# Mutating a nanobody against a carrier domain-containing protein

The target was a carrier domain-containing protein from Rhodospirillales.

Target sequence: MSVPPAPRDLIATALECDPDSLSDESGLGSHPQWDSMGHMAVMLALEAHYGVAISDATIRAYASFPSIRELYASLAPPGPVADGG

Starting nanobody binder, numbered sequentially along the chain: QVQLVESGGGSVQAGGSLRLSCAASGSISNIEFMGWYRQAPGKQRELVAAILRRGKTHYADFVKGRFTISRDNAKNTVYLQMNSLKPEDTAVYYCKAVEFVNSPSLTIRHYWGQGTQVTVSS

Predicted complex (target, then binder):
């Protein structure tokens, strides 16, 4: 069982984008790689790593970088904290 | 309107193989996600494998290279080739599809199949 990625790295891997291109303004429709297919890749990564069910509610709730950071805070406690963003 | 129909389930001895199929019927144009989930009695439904519109795949850790998901775009059908089956793979397997409609309005439709039983005896 591998250590789950930080929120910035999870999103960047799913979207196949530079992690540094993600900002507090990034989300579905507001980042070049975060289109509908990209968002399903993000949702798939969240389900795979954290068991977040893919549903209408979660697809809408986790459609931005800040909302995913908030999700991570609510999922604690992971192991040692690394600064991932 | 849109229906997902699973087939290919059944009973097999441990070490055997099964190929599941899930055909989408009806008018579907923007399926961004198709995947397989399973649910054993008394357990929560869990993701097994998924494939995205452009072909990117994902597998749950317990799959460990034993299953392969694939998609036939011409038939709107997704397959799960299941090899080296173990008794713990016994479950009802469900197909799921997610369709985005009227983008960018975030009109999202979710479809589930009725499930197909897979039973692996030791």
């Amino acid at each position: 069982m591998s250590v789950p990625p930080a929120p910035r790295d999870l999103i960047a891997t799913a979207l196949e984008c530079d992690p540094d291109s993600l900002s507090d303004e990034s989300g579905l429709g507001s980042h070049p790689q975060w289109d509908s297919m990209g968002h399903m890749a993000v949702m798939l990564a969240l389900e795979a790593h954290y068991g977040v069910a893919i549903s209408d509610a979660t697809i809408r709730a986790y459609a931005s970088f800040p909302s995913i950071r908030e999700l991570y805070a609510s999922l604690a406690p992971p192991g040692p904290v690394a600064d991932g963003g | 309107q849109v229906q997902l129909v699973e087939s290919g389930g059944g009973s097999v001895q441990a070490g055997g193989s099964l190929r599941l199929s899930c055909a989408a019927s009806g008018s579907i144009s923007n399926i961004e996600f198709m995947g397989w989930y399973r649910q054993a009695p008394g357990k929560q439904r869990e993701l097994v494998a998924a494939i995205l519109r452009r072909g990117k795949t994902h597998y749950a850790d317990f799959v460990k290279g034993r299953f392969t998901i694939s998609r036939d775009n011409a038939k709107n059908t997704v397959y799960l080739q299941m090899n080296s089956l173990k008794p713990e793979d016994t479950a009802v397997y469900y197909c799921k599809a997610v369709e985005f409609v009227n983008s960018p309005s975030l009109t999202i439709r979710h479809y589930w199949g009725q499930g197909t039983q897979v039973t692996v005896s030791s």

All structures and binding outcomes here are computed predictions, not measurements.

## 1. Positions 54 and 108

When the binder underwent R to F at position 54 and I to E at position 108, its complex was predicted to form far less readily. R54 had rested on target M37 and I108 on target I59, but the variant could not be placed reliably. A carboxylate beside that isoleucine may have been costly, though neither mutation was isolated. The starting design remained the reference.

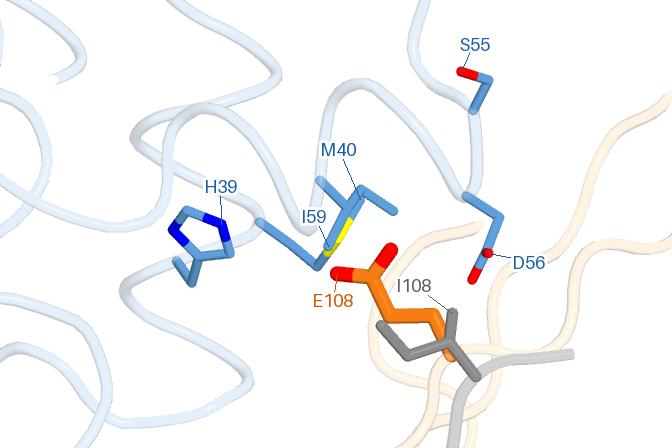
I to E at position 108, overlaid on the earlier pose, with the old side chain gray, the new one orange and target residues including D56 and I59 blue. Here and below, any dashes link polar atoms that lie close in one sampled model; the text counts only contacts that most of the models share.

## 2. Positions 53 and 96

R to G at position 53 with K to L at position 96 appeared inconsequential for predicted binding. G53 only grazed target M37, and L96 could not keep the lysine's hydrogen bond to the target I54 backbone, while binder V98 gained target I59. The lost contacts were perhaps minor or compensated. Neither mutation was kept.

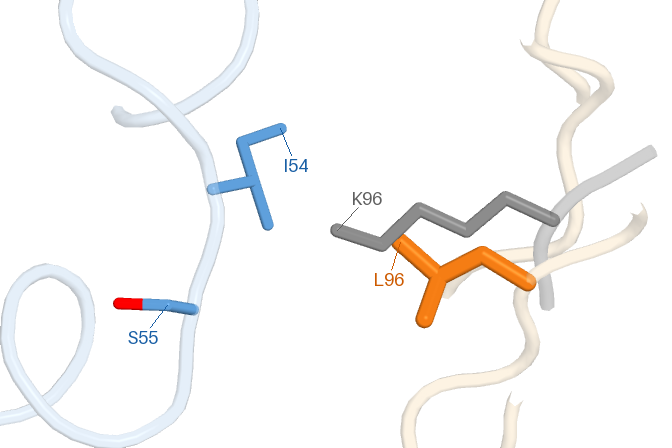
K to L at position 96, with target I54 and S55.

## 3. Positions 103 and 105

With S to I at position 103 and S to T at position 105 in place, the binder was predicted to outbind the reference. Neither CDR3 serine had made a lasting contact. I103 now lay against target L28 and S36, binder L106 settled against target R60, and T105 stayed free. Added nonpolar contact was a plausible cause, but the mutations were not separated. Both were carried forward.

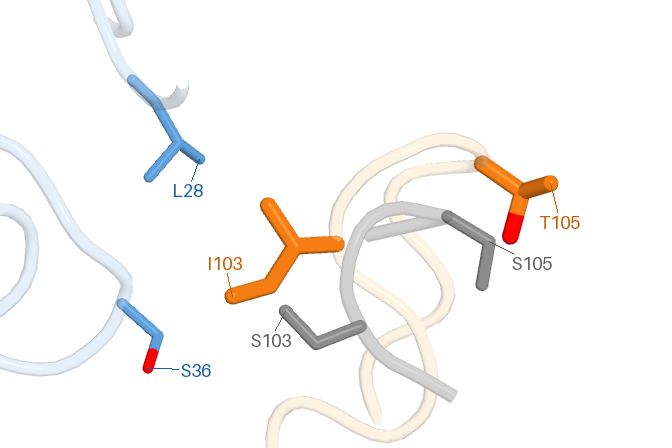
S to I at position 103 and S to T at position 105, with target L28 and S36.

## 4. Positions 100 and 110

Engineered into the reference, F to V at position 100 and H to K at position 110 loosened modelled binding. V100 scarcely reached target S36 and M40, which the phenylalanine had covered. K110 lost the histidine's hydrogen bond to target D56, and binder E32 lost its own to target S36. Removing either ring could have mattered, and the pair was dropped.

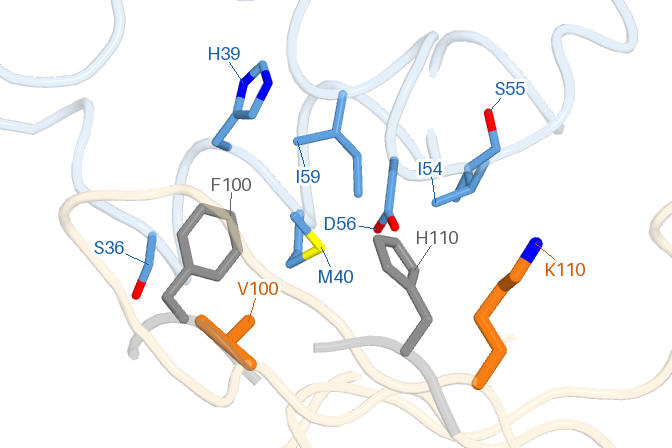
F to V at position 100 and H to K at position 110, with target S36, M40, S55 and D56.

## 5. Positions 32 and 33

The variant with E to I at position 32 and F to L at position 33 behaved as a compromised binder in the predictions. I32 touched target M37 and M40 but gave up the hydrogen bond to target S36. F33 had spanned target M40, L44 and I54, whereas L33 reached only L44, suggesting poorer coverage of this hydrophobic patch. The reference stood.

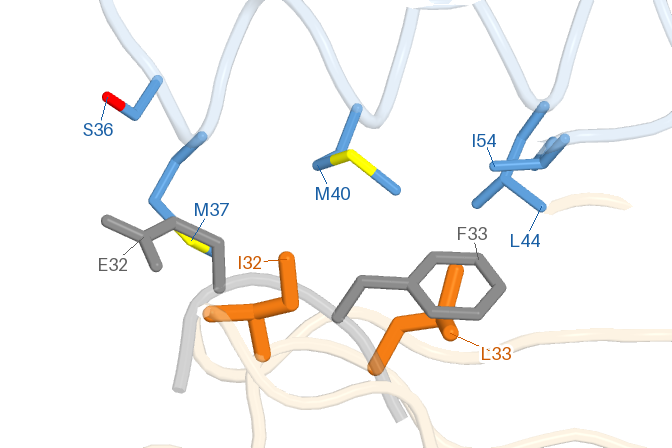
E to I at position 32 and F to L at position 33, with target S36, M37, M40, L44 and I54.

## 6. Position 33

For F to W at position 33, predicted binding deteriorated sharply relative to the reference. W33 kept target M40 and L44 but lost I54. Binder V98 also came off target M40, and binder H110 off target S55. The larger indole probably fitted poorly and disturbed its neighbours, so F33 stayed.

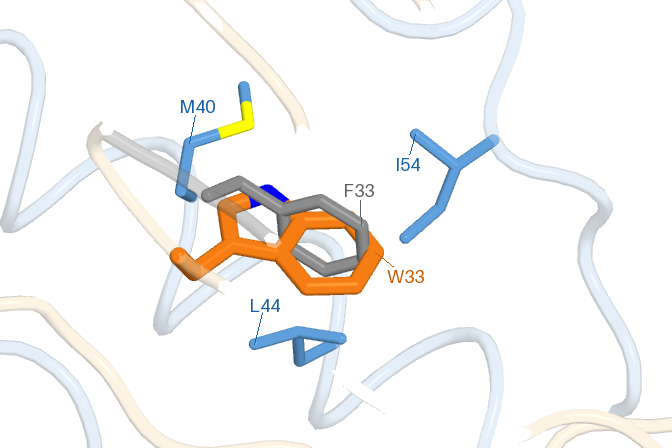
F to W at position 33, with target M40, L44 and I54.

## 7. Positions 33 and 110

When the binder took F to W at position 33 and H to Y at position 110, the complex was expected to form far less readily. No dependable pose showed what became of H110's contacts with target S55 and D56. W33 alone had already been very damaging, and Y110 did not rescue it. Both were discarded.

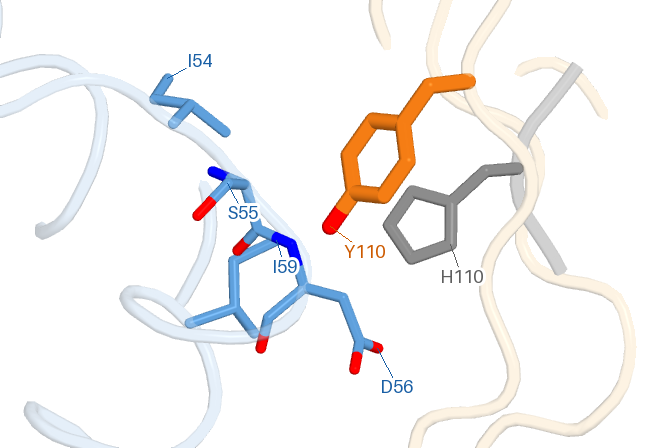
H to Y at position 110, with target I54, S55, D56 and I59.

## 8. Positions 33 and 106

F to W at position 33 with L to W at position 106 appeared highly detrimental to predicted binding. L106 had held target R60 through packing and a backbone hydrogen bond, but the variant's placement was uncertain. W33 could account for the loss, leaving the effect of W106 unknown. The reference was unchanged.

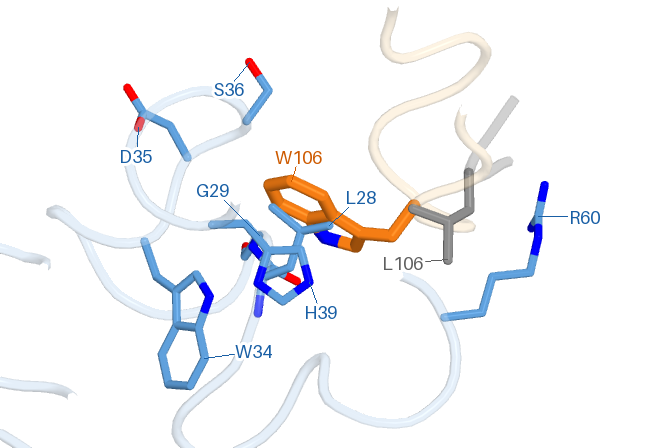
L to W at position 106, overlaid on the earlier pose, with target L28, W34, S36 and R60.

## 9. Positions 50 and 103

With A to G at position 50 and I to L at position 103 in place, the binder was predicted to fall far short of the reference. Glycine removed the methyl group that had met target L44, and may also have loosened the binder's strand. L103 kept target S36 but lost L28, which binder L106 picked up. Either mutation could have been responsible, and neither was kept.

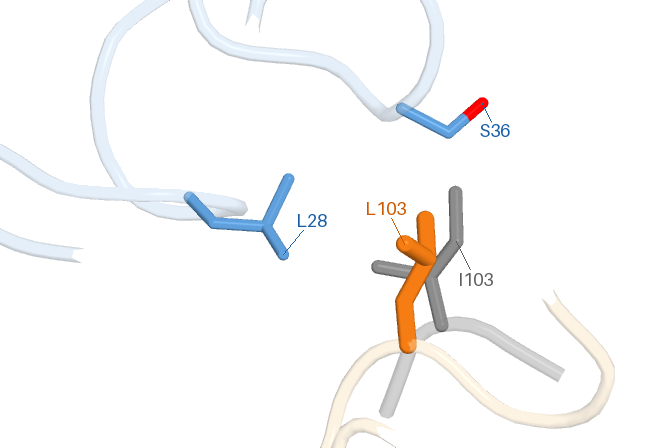
I to L at position 103, with target L28 and S36.

## 10. Positions 56 and 103

Introduced into the reference, K to E at position 56 and I to L at position 103 greatly loosened computed binding. The lysine's salt bridge with target E16 gave way to neighbouring negative charges, and L103 touched target L28 but no longer S36. Repulsion was a likely contributor, although L103 had also appeared in the previous poor variant. The pair was dropped.

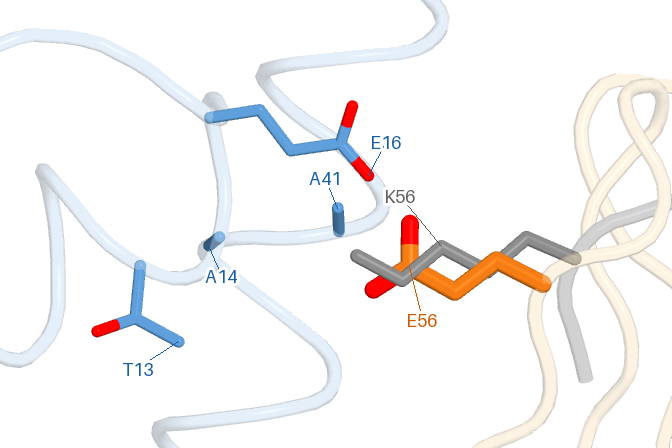
K to E at position 56, with target T13, A14, E16 and A41.

## 11. Positions 33 and 110

The variant with F to L at position 33 and H to R at position 110 was modelled as a severely compromised binder. It replaced rings that had met target M40, L44 and I54 on one side and target S55 and D56 on the other. Without a reliable pose, the contacts could not explain the loss. The reference stood.

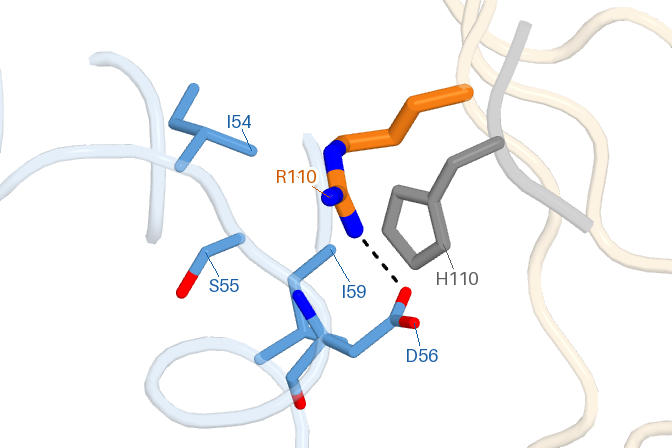
H to R at position 110, with target I54, S55, D56 and I59.

## 12. Position 100

For F to Y at position 100, predicted binding improved on the reference. Y100 still covered target S36 and M40, and added contact with target I59 and a hydrogen bond to the S36 backbone. Binder E32 shifted from target S36 and M37 to M40, while binder K56 bonded to the target T13 backbone. The hydroxyl apparently supplied a polar anchor without sacrificing the ring's packing. This variant became the reference.

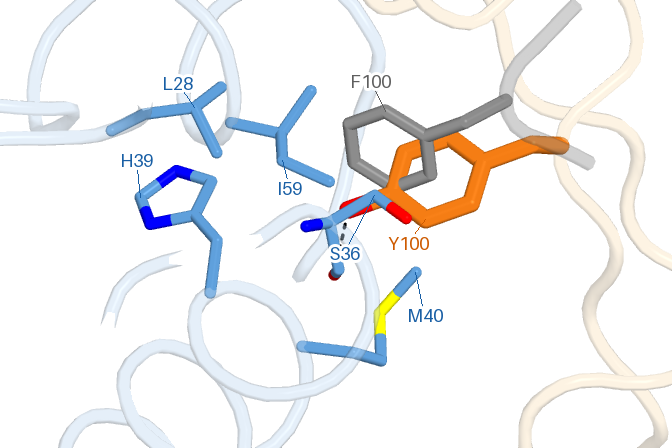
F to Y at position 100, with target S36, H39, M40 and I59.

## 13. Positions 58 and 102

When the binder underwent H to I at position 58 and N to D at position 102, its complex was predicted to form more readily. I58 kept target A41 and L44 but lost the histidine's contact with A45 and its hydrogen bond to the A41 backbone. Position 102 had no lasting contact before or after. Isoleucine may suit that nonpolar helix face, but the contacts did not clearly explain the gain. Both mutations were carried forward.

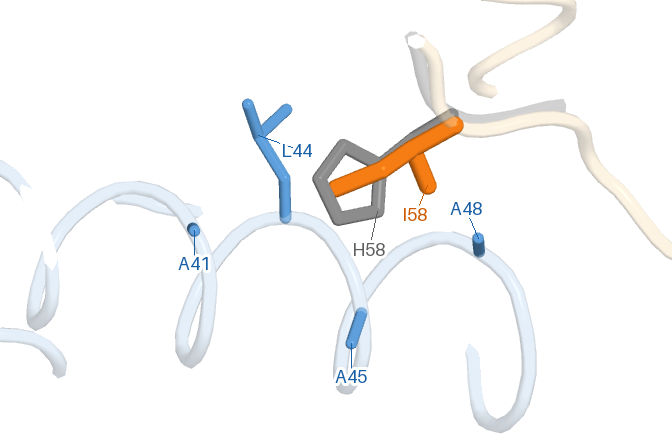
H to I at position 58, with target A41, L44, A45 and A48.

## 14. Position 33

F to P at position 33 appeared detrimental to predicted binding. Proline kept target M40 and L44 but missed I54, which binder H110 now touched. Leucine and tryptophan had also missed it, suggesting that phenylalanine's shape mattered beyond its hydrophobicity. F33 was retained.

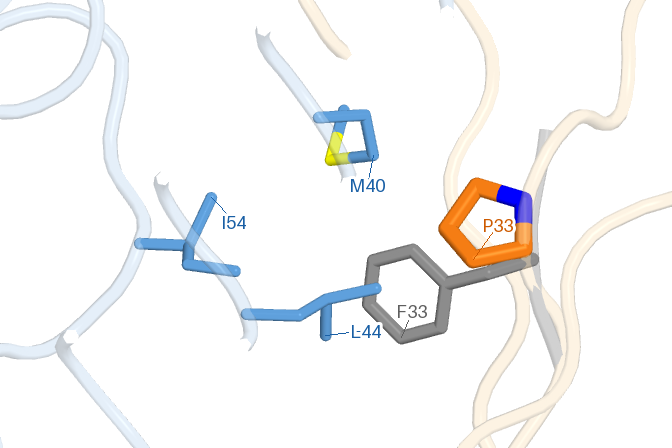
F to P at position 33, with target M40, L44 and I54.

## 15. Positions 50 and 108

With A to D at position 50 and I to H at position 108 in place, the binder was expected to underperform the reference by a wide margin. A50 had faced target L44, while I108 had lain along target I54 and S55 with a backbone hydrogen bond to D56. No trustworthy pose emerged, so a penalty for burying polar groups remained an inference. Neither mutation was kept.

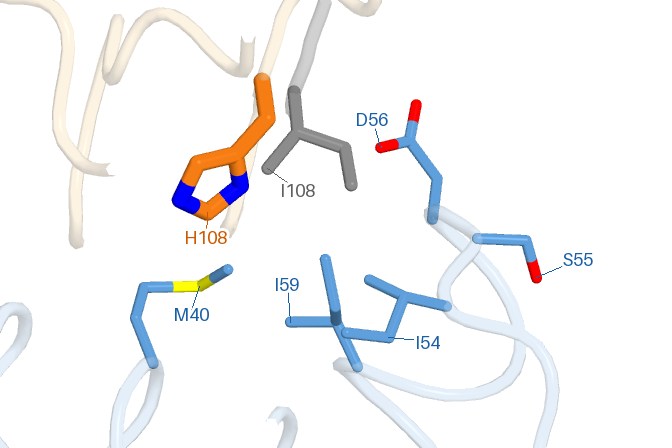
I to H at position 108, with target I54, S55, D56 and I59.

## 16. Position 96

Engineered into the reference, K to R at position 96 roughly preserved predicted binding. Arginine formed a hydrogen bond to the backbone of target I54, which the lysine by now only brushed. Binder I108 moved from target I54 to I59, and binder Y100 lost that I59 contact. These changes may have cancelled out, and K96 stayed.

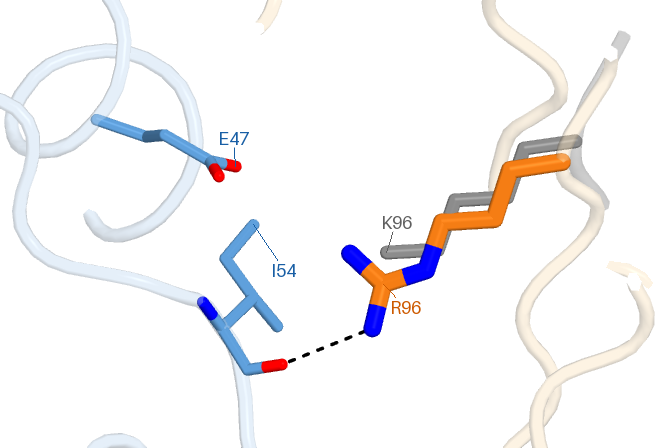
K to R at position 96, with target E47 and I54.

## 17. Positions 56 and 100

The variant with K to Y at position 56 and Y to S at position 100 behaved as a much poorer binder in the predictions. Y56 leaned on target A41, giving up the salt bridge to target E16 and the hydrogen bond to T13. S100 kept none of the tyrosine's contacts with target S36, M40 and I59. Both losses plausibly contributed, and the reference stood.

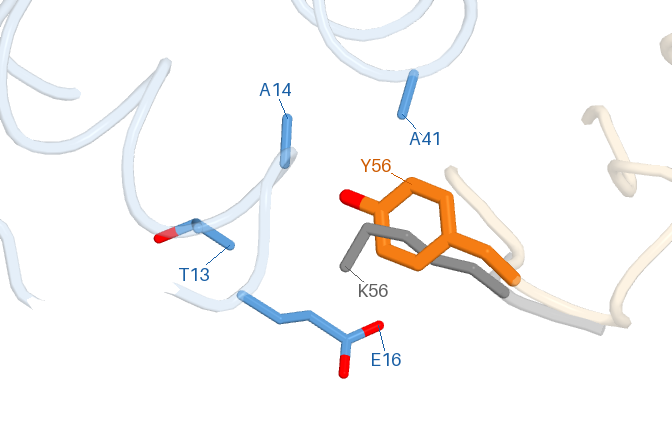
K to Y at position 56, with target T13, A14, E16 and A41.

## 18. Positions 54 and 106

For R to S at position 54 with L to Y at position 106, computed binding deteriorated greatly. S54 hardly reached target M37. Y106 kept target L28 and I59 but exchanged R60 for S36. Binder T107 also lost its hydrogen bond to target R60, and binder Y100 left target I59. The bulkier ring may have shifted CDR3, though the shorter S54 could also have mattered. Both were discarded.

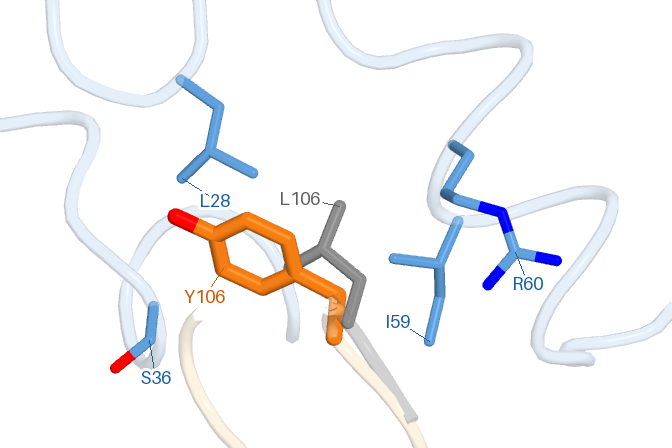
L to Y at position 106, with target L28, S36, I59 and R60.

## 19. Position 59

When the binder took Y to F at position 59, the complex was predicted to form about as readily. Both rings only skimmed target A48, so the hydroxyl probably contributed little. The mutation was not carried forward.

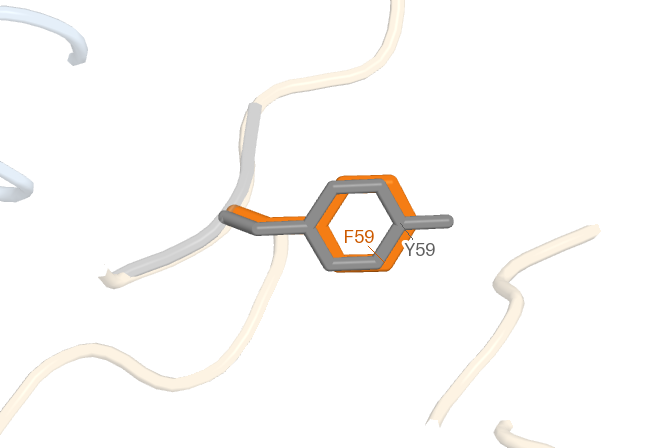
Y to F at position 59, with no target residue close enough to be drawn.

## The resulting design

Variant 13 was the best overall, with predicted binding far better than the start. It carried I58, Y100, D102, I103 and T105.

Final sequence: QVQLVESGGGSVQAGGSLRLSCAASGSISNIEFMGWYRQAPGKQRELVAAILRRGKTIYADFVKGRFTISRDNAKNTVYLQMNSLKPEDTAVYYCKAVEYVDIPTLTIRHYWGQGTQVTVSS

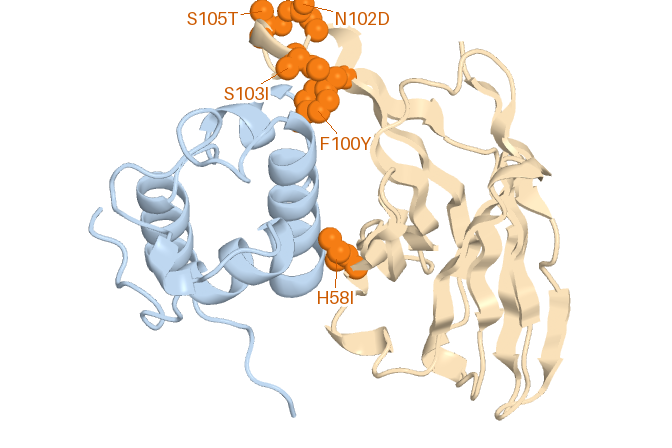
The whole final complex, with the target pale blue, the binder pale orange and side chains that differ from the start as orange spheres.

## What this target wants from a binder

The predictions favored close nonpolar coverage of the target helix bearing M37, M40, A41 and L44. On the binder, this meant phenylalanine at 33, which also reached target I54, supported by a small A50 and aliphatic L52, I58 and V98. Tyrosine was preferred at 100, where it combined ring packing with a hydrogen bond to the target S36 backbone. The preferences at 33 and 100 were the firmest, since single mutations isolated them.

Around that core, the favored design kept a positive K56 opposite target E16, R54 against target M37, and aliphatic side chains at 103, 106 and 108 along target S36, L28 and the stretch from I54 to R60. Binder Y37 and D61 formed hydrogen bonds to target E47 and H49, respectively, but were never varied. Binder positions 53, 59 and 96 tolerated the substitutions tried.

The predictions disfavored replacing binder F33, especially with tryptophan. With less certainty, because the mutations came in pairs, they also argued against a small side chain at 100, losing the positive charge at 56, glycine or aspartate at 50, leucine at 103, bulky aromatics at 106, polar side chains at 108, and replacing R54 or H110.